# Interface mutations in a minibinder against a Pseudomonadota DNA-binding protein

## The starting design and its pose

The starting design is an 84-residue helical minibinder directed at a DNA-binding protein from Pseudomonadota. The target sequence shown may be one domain of that protein.

Target: MTSNSEALTPEQVKQNLRAQGKTLKQVALENNLEPSDVYKVMNGSRKGLYGKGHEIAVLLGLKAKPETVS

Starting design: SSLEELEEAFVSSMFDIREDLRQWNERDVVNIILLIFEEQFIIEDPERAKRVIRRYVRLYRRSDLSVEEFARILFRAFVEAMFQ

Folding the sequences together gives this model.
């Protein structure tokens, strides 16, 4: 059961940020997020007890964006 | 960036996670510190890197070092271990 995955792995997220010349800290600050929260979501240490963890995961690409047909 | 600039950036990032350094799950803290190093260096052997980080996290947790002192000691030890 491996079809239809659109989420990036943490390794792919890291490679994409490196290609953009950005750090996780920069991404956090650009989005008014605490760096520690972004690190924890990237690491899988926090799943987001509030909607923020999910929001960060979508922002980083660790969770797929809502699927759209149009 | 010069090594001095990288050390200062590392110290700053360690302050961002200062509340976790003594008390959070050890494996998770080690992995977060690895993420921070991976922003500055290409790390070909992440398991070796984790072993170095883990050793210094354990020492820090048994010490009275400040976050800044710990961060500088770890950064210098990491550079020495991974590039020598």
């Amino acid at each position: 059961m491996t079809s239809n995955s659109e989420a990036l792995t943490p390794e792919q997220v890291k490679q994409n940020l490196r290609a953009q010349g950005k750090t996780l800290k920069q991404v956090a600050l650009e989005n008014n997020l605490e760096p520690s929260d972004v690190y924890k979501v990237m690491n899988g240490s926090r799943k987001g007890l509030y909607g923020k963890g999910h929001e960060i995961a979508v922002l980083l690409g660790l969770k797929a964006k809502p699927e759209t047909v149009s | 960036s010069s090594l001095e600039e990288l050390e200062e950036a590392f110290v700053s990032s360690m302050f961002d996670i200062r509340e976790d350094l003594r008390q959070w799950n050890e494996r998770d803290v080690v992995n977060i510190i690895l993420l921070i190093f991976e922003e500055q260096f290409i790390i070909e052997d992440p398991e070796r890197a984790k072993r170095v980080i883990r050793r210094y996290v354990r020492l820090y947790r048994r010490s009275d070092l400040s976050v800044e002192e710990f961060a500088r000691i770890l950064f210098r030890a990491f550079v020495e271990a991974m590039f020598q």

The binder rests on the target through its first two helices. On helix 1, Ser12 and Asp16 engage target Lys25, Ile17 lies against target Ser36 and Tyr39, and Asp20 forms a salt bridge with target Lys40. On helix 2, Ile32, Leu35 and Ile36 cover a patch that includes target Tyr39, Met42 and Asn43. Polar residues flank this patch, with binder Asp28 at one end and Glu38 and Glu39 at the other.

All structures are models, and every effect on binding is a computed judgment of the predicted interface, with nothing measured. Each mutant is built on and compared with the template, the best design up to that point.

## The start of helix 3 and the edge of helix 2

The first mutant changes proline 46 to lysine in binder helix 3, where the proline has no lasting contact with the target. It scores about level with the starting design, which remains the template. Lys46 forms a salt bridge with target Glu11 but also sits near target Lys14, so attraction and repulsion may roughly cancel.

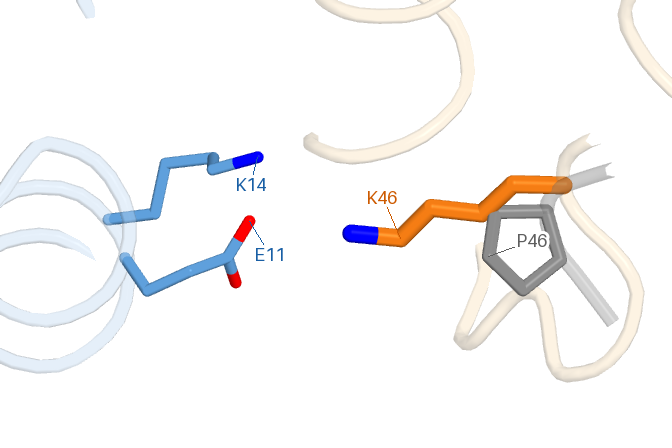
Proline 46 to lysine near target Glu11 and Lys14, with the old side chain in gray, the new one in orange and target residues in blue. Only one of the repeated predictions is pictured each time, with dashes for its possible hydrogen bonds; the text goes by what most predictions agree on, which may be fewer bonds.

Binder Asp28, on helix 2, rests against target Ser45 and hydrogen bonds to it. Mutating aspartate 28 to histidine gives a design that is expected to be a weaker binder. The histidine still touches Ser45 but loses the hydrogen bond, which suggests that a compact carboxylate suits this polar edge better than a ring.

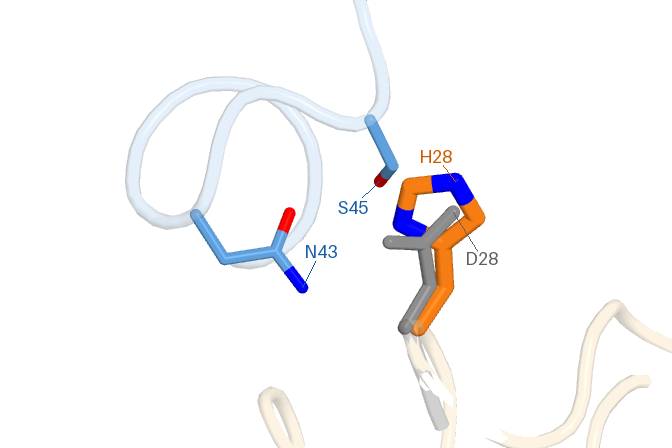
Aspartate 28 to histidine beside target Asn43 and Ser45.

## The central patch and the contacts around it

The next mutant combines tryptophan 24 to glycine, isoleucine 36 to valine and glutamate 39 to aspartate. In the template, loop residue Trp24 grazes target Ser45, Ile36 lies on target Tyr39, and Glu39 sits against target Thr23 and Leu24, hydrogen bonding to the Leu24 backbone. The calculation favors this mutant, and it becomes the template.

Gly24 has no persistent target contact, while Val36 and Asp39 keep their predecessors' contacts. Binder Leu35 now touches target Leu24 and no longer Lys14. Shorter side chains may let helix 2 settle differently, but no single mutation can be credited.

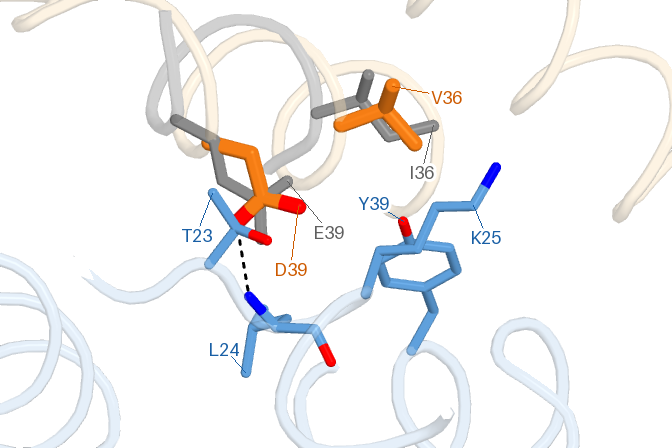
Glutamate 39 to aspartate and isoleucine 36 to valine, with target Thr23, Leu24, Lys25 and Tyr39.

Another combination changes aspartate 16 to tyrosine, aspartate 20 to valine and aspartate 39 to asparagine. Binder Asp16 pairs with target Lys25 and touches Pro35, Asp20 pairs with target Lys40, and Asp39 bonds to the target Leu24 backbone. This mutant scores far below the template, and the model cannot place it reliably on the target. Removing three negative charges opposite a lysine-rich surface is a plausible cause, though their separate effects are unknown.

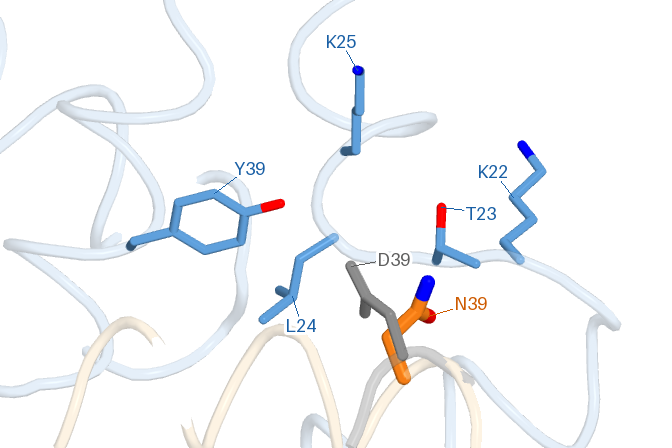
Aspartate 39 to asparagine, overlaid on the template's pose, with target Lys22, Thr23, Leu24, Lys25 and Tyr39.

A single mutation, aspartate 16 to leucine, replaces the helix 1 residue that meets target Lys25 and Pro35. The result is disfavored by the calculation. Leucine keeps the Pro35 contact but cannot form the salt bridge, and the hydrogen bond from binder Ser12 to Lys25 also disappears. Nonpolar contact apparently does not replace these polar interactions.

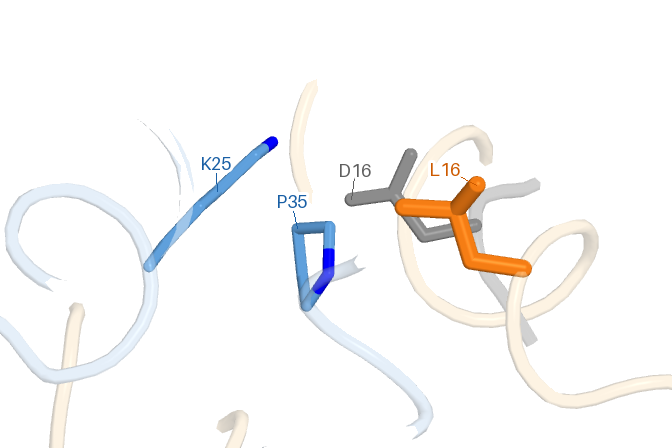
Aspartate 16 to leucine beside target Lys25 and Pro35.

Aspartate 20 to alanine, isoleucine 32 to glutamine and isoleucine 42 to glutamine are made together. Binder Asp20 pairs with target Lys40, Ile32 lies across target Tyr39 and Asn43, and loop residue Ile42 brushes target Arg18. The mutant is expected to be a much weaker binder. Ala20 loses touch with the target, Gln32 retains only Tyr39, and Gln42 remains marginal. A polar amide in the central patch may be costly, but this mutant does not isolate that effect.

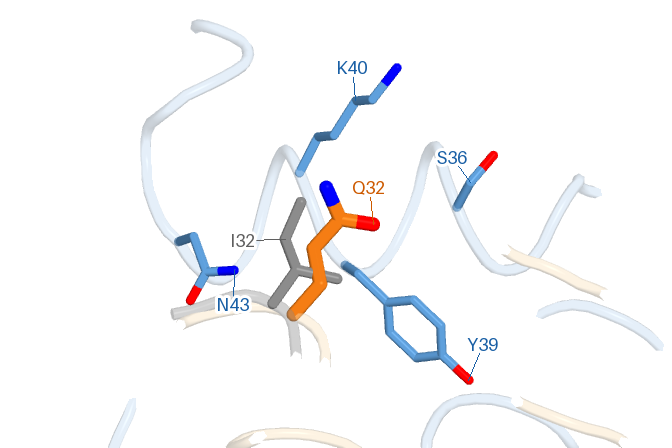
Isoleucine 32 to glutamine among target Ser36, Tyr39, Lys40 and Asn43.

## Helix 3 and the preceding loop

Proline 46 to lysine is now made on the template carrying Gly24, Val36 and Asp39, where the proline again has no stable target contact. This time the mutant scores above the template and replaces it. Lys46 pairs with target Glu11 near Lys14, as before, and binder Glu38 now lies close to Glu11 as well. The lysine may help balance this cluster of charges, although its contacts do not explain why the two backgrounds respond differently.

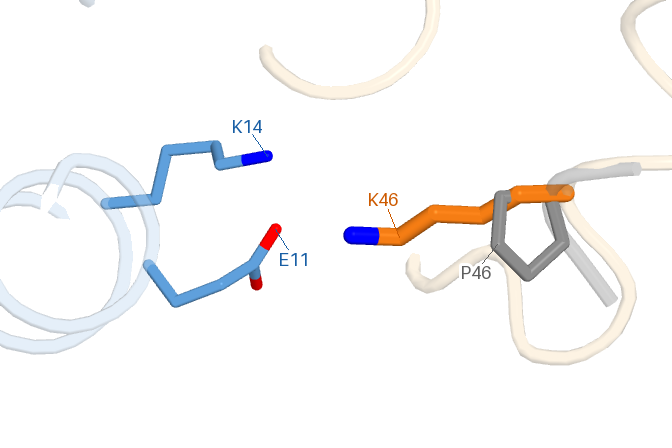
Proline 46 to lysine on the updated template, with target Glu11 and Lys14.

In the loop after helix 2, binder Phe41 only skims target Arg18. Changing phenylalanine 41 to aspartate is strongly disfavored. Asp41 makes no sustained target contact despite its complementary charge, and neighboring Ile42 loses its hold on Arg18. The aromatic ring may support the loop's shape, a role that its slight target contact would not reveal.

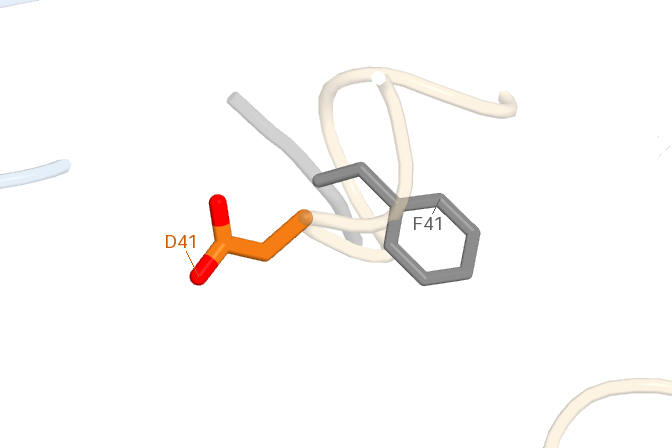
Phenylalanine 41 to aspartate, with no target residue near enough to be drawn.

## Helix 1 opposite target Lys25

The mutation of aspartate 16 to glutamate lengthens the side chain that pairs with target Lys25 and touches Pro35. It scores below the template. Both interactions persist, so the contacts do not account for the decline. Taken with the leucine result, it suggests that length matters here as well as charge.

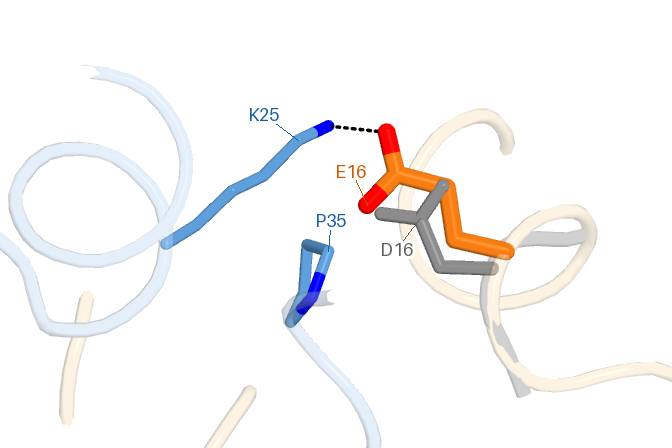
Aspartate 16 to glutamate beside target Lys25 and Pro35.

## The loop at target Arg18 and the binder's outer positions

Binder Ile42 rests on target Arg18 in the current template. With isoleucine 42 to tyrosine, predicted binding is essentially unchanged, and the isoleucine stays. Tyrosine lies against the same arginine, so this position seems to accept either an aliphatic or an aromatic surface.

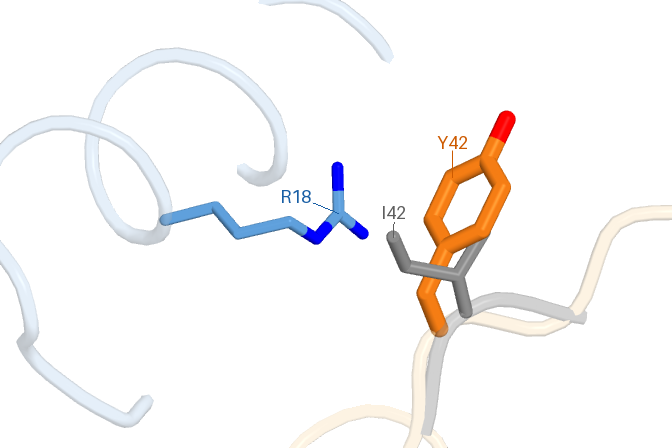
Isoleucine 42 to tyrosine against target Arg18.

The following mutant carries leucine 6 to lysine, lysine 46 to proline and leucine 59 to methionine. Binder Leu6 (helix 1) and Leu59 (helix 3) have no regular target contact, whereas Lys46 pairs with target Glu11 near Lys14. The calculation finds little difference, and the template is kept.

None of the new residues engages the target. The Glu11 salt bridge is gone, and binder Glu38 loses both its backbone hydrogen bond with target Arg18 and its unfavorable proximity to Glu11. These changes may offset one another, and the benefit of Lys46 appears to depend on its surroundings.

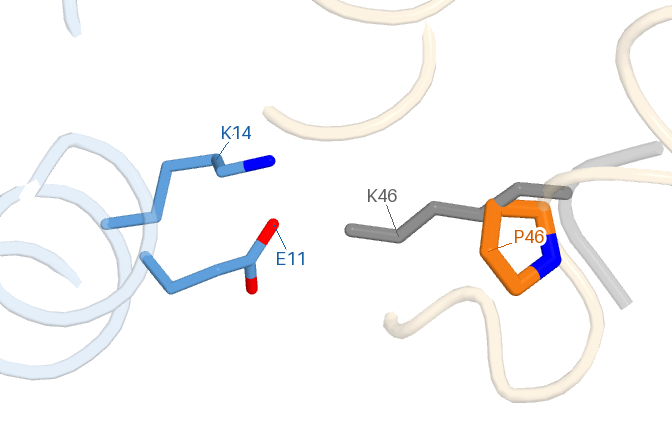
Lysine 46 to proline near target Glu11 and Lys14.

## The basic rim and the hydrophobic center

Binder Glu38 lies against target Lys14 and forms a salt bridge with it, makes a backbone hydrogen bond with Arg18, and sits near Glu11. Replacing it, glutamate 38 to leucine, yields a design expected to bind far more weakly. Leucine retains only nonpolar contact with Lys14. Binder Ile42 also leaves Arg18 and Lys46 loses Glu11, suggesting that the glutamate organizes this whole rim.

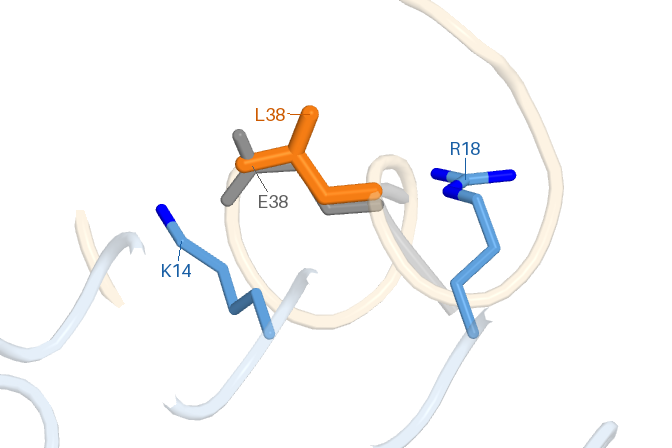
Glutamate 38 to leucine beside target Lys14 and Arg18.

Aspartate 16 to leucine is repeated on the Lys46 template, where the aspartate still meets target Lys25 and Pro35. The calculation again disfavors it. Leucine touches both residues, and binder Ser13 gains a hydrogen bond to Lys25, but these apparently fail to make up for the salt bridge.

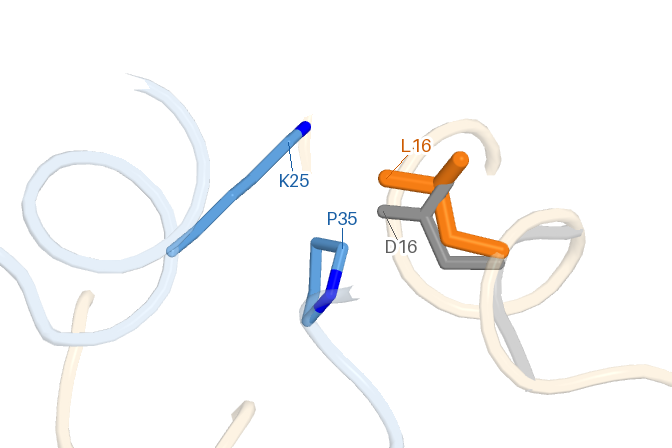
Aspartate 16 to leucine on the Lys46 template, with target Lys25 and Pro35.

At the center of the interface, binder Leu35 nestles among target Lys14, Leu24, Tyr39 and Met42. The mutant with leucine 35 to phenylalanine scores far below the template. The ring trades contact with Tyr39 for Asn43, while binder Glu38 stops lying against Lys14 and Ile42 leaves Arg18. Phenylalanine is probably too bulky for this site and displaces its neighbors.

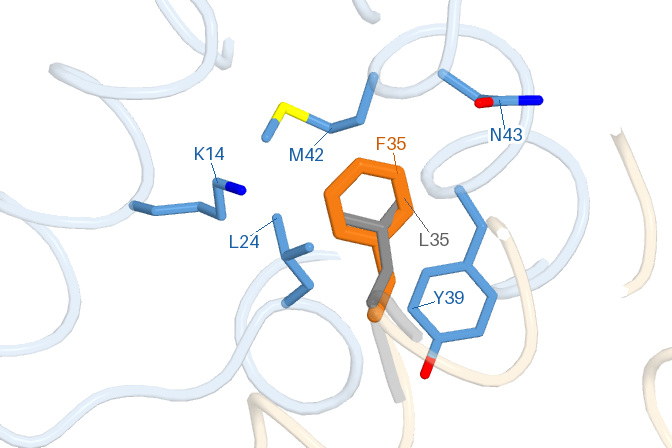
Leucine 35 to phenylalanine among target Lys14, Leu24, Tyr39, Met42 and Asn43.

Glutamate 38 to aspartate shortens the binder residue that engages target Lys14 and Arg18. Predicted binding falls sharply. Asp38 forms salt bridges with both residues, yet the Ile42 contact with Arg18 and the Lys46 bridge to Glu11 vanish, as they do with leucine. The rim seems to need glutamate's reach together with its charge, and an extra salt bridge does not compensate.

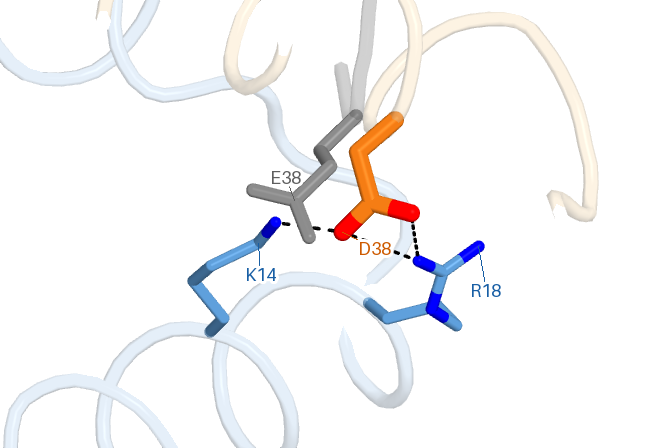
Glutamate 38 to aspartate with target Lys14 and Arg18.

## Helix 1 opposite target Lys40

Binder Asp20 forms a salt bridge with target Lys40. The mutant with aspartate 20 to isoleucine is expected to be a stronger binder and becomes the template. Ile20 only grazes Lys40, while binder Asp28 gains a hydrogen bond to target Asn43. The gain may come from a small shift in pose, since the isoleucine's own contacts do not explain it.

The salt bridge thus appears dispensable on this template. The earlier mutants with valine or alanine here carry other mutations, so their decline cannot be assigned to position 20.

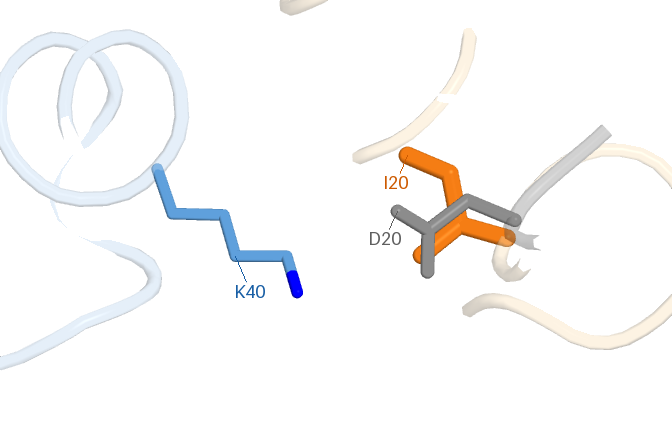
Aspartate 20 to isoleucine near target Lys40.

## The final design

The best design overall carries Ile20, Gly24, Val36, Asp39 and Lys46. It scores far above the starting design, and its interface is predicted with confidence.

Final design: SSLEELEEAFVSSMFDIREILRQGNERDVVNIILLVFEDQFIIEDKERAKRVIRRYVRLYRRSDLSVEEFARILFRAFVEAMFQ

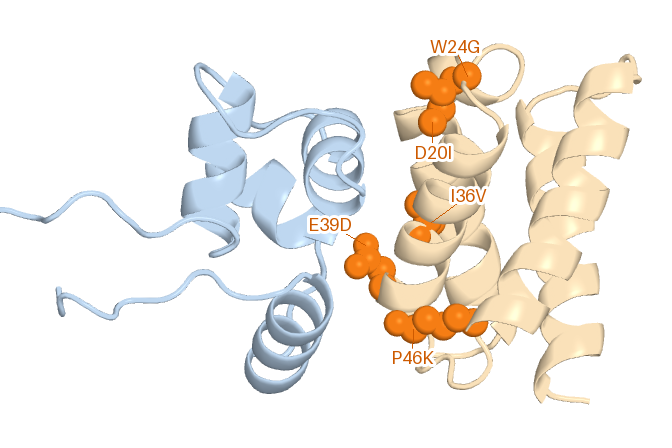
The final complex, with the target in pale blue, the binder in pale orange and side chains that differ from the start as orange spheres.

## What the target favors

The predictions favor an aliphatic center over target Leu24, Tyr39, Met42 and Asn43, supplied by binder Ile17, Ile32, Leu35 and Val36. Of these, only position 35 is varied alone, and it prefers leucine to the larger phenylalanine.

Around that center, the calculation favors acidic side chains of particular lengths: aspartate at 16 for target Lys25, and glutamate at 38 for target Lys14 and Arg18. Aspartate is also preferred to histidine at 28, beside target Asn43 and Ser45. Asp39 bonds to the target backbone at Leu24 and Lys25, though it enters with Gly24 and Val36 and is never assessed alone. In the loop, phenylalanine is preferred to aspartate at 41, and either isoleucine or tyrosine serves at 42. Lysine at 46 helps in some backgrounds, and isoleucine is favored over aspartate at 20.

The changes to avoid, by these predictions, are removing or resizing the acids at 16 and 38, crowding position 35 and placing an acid at 41. A salt bridge is not in itself a reason to expect stronger binding to this target, particularly when neighboring contacts are lost as it forms.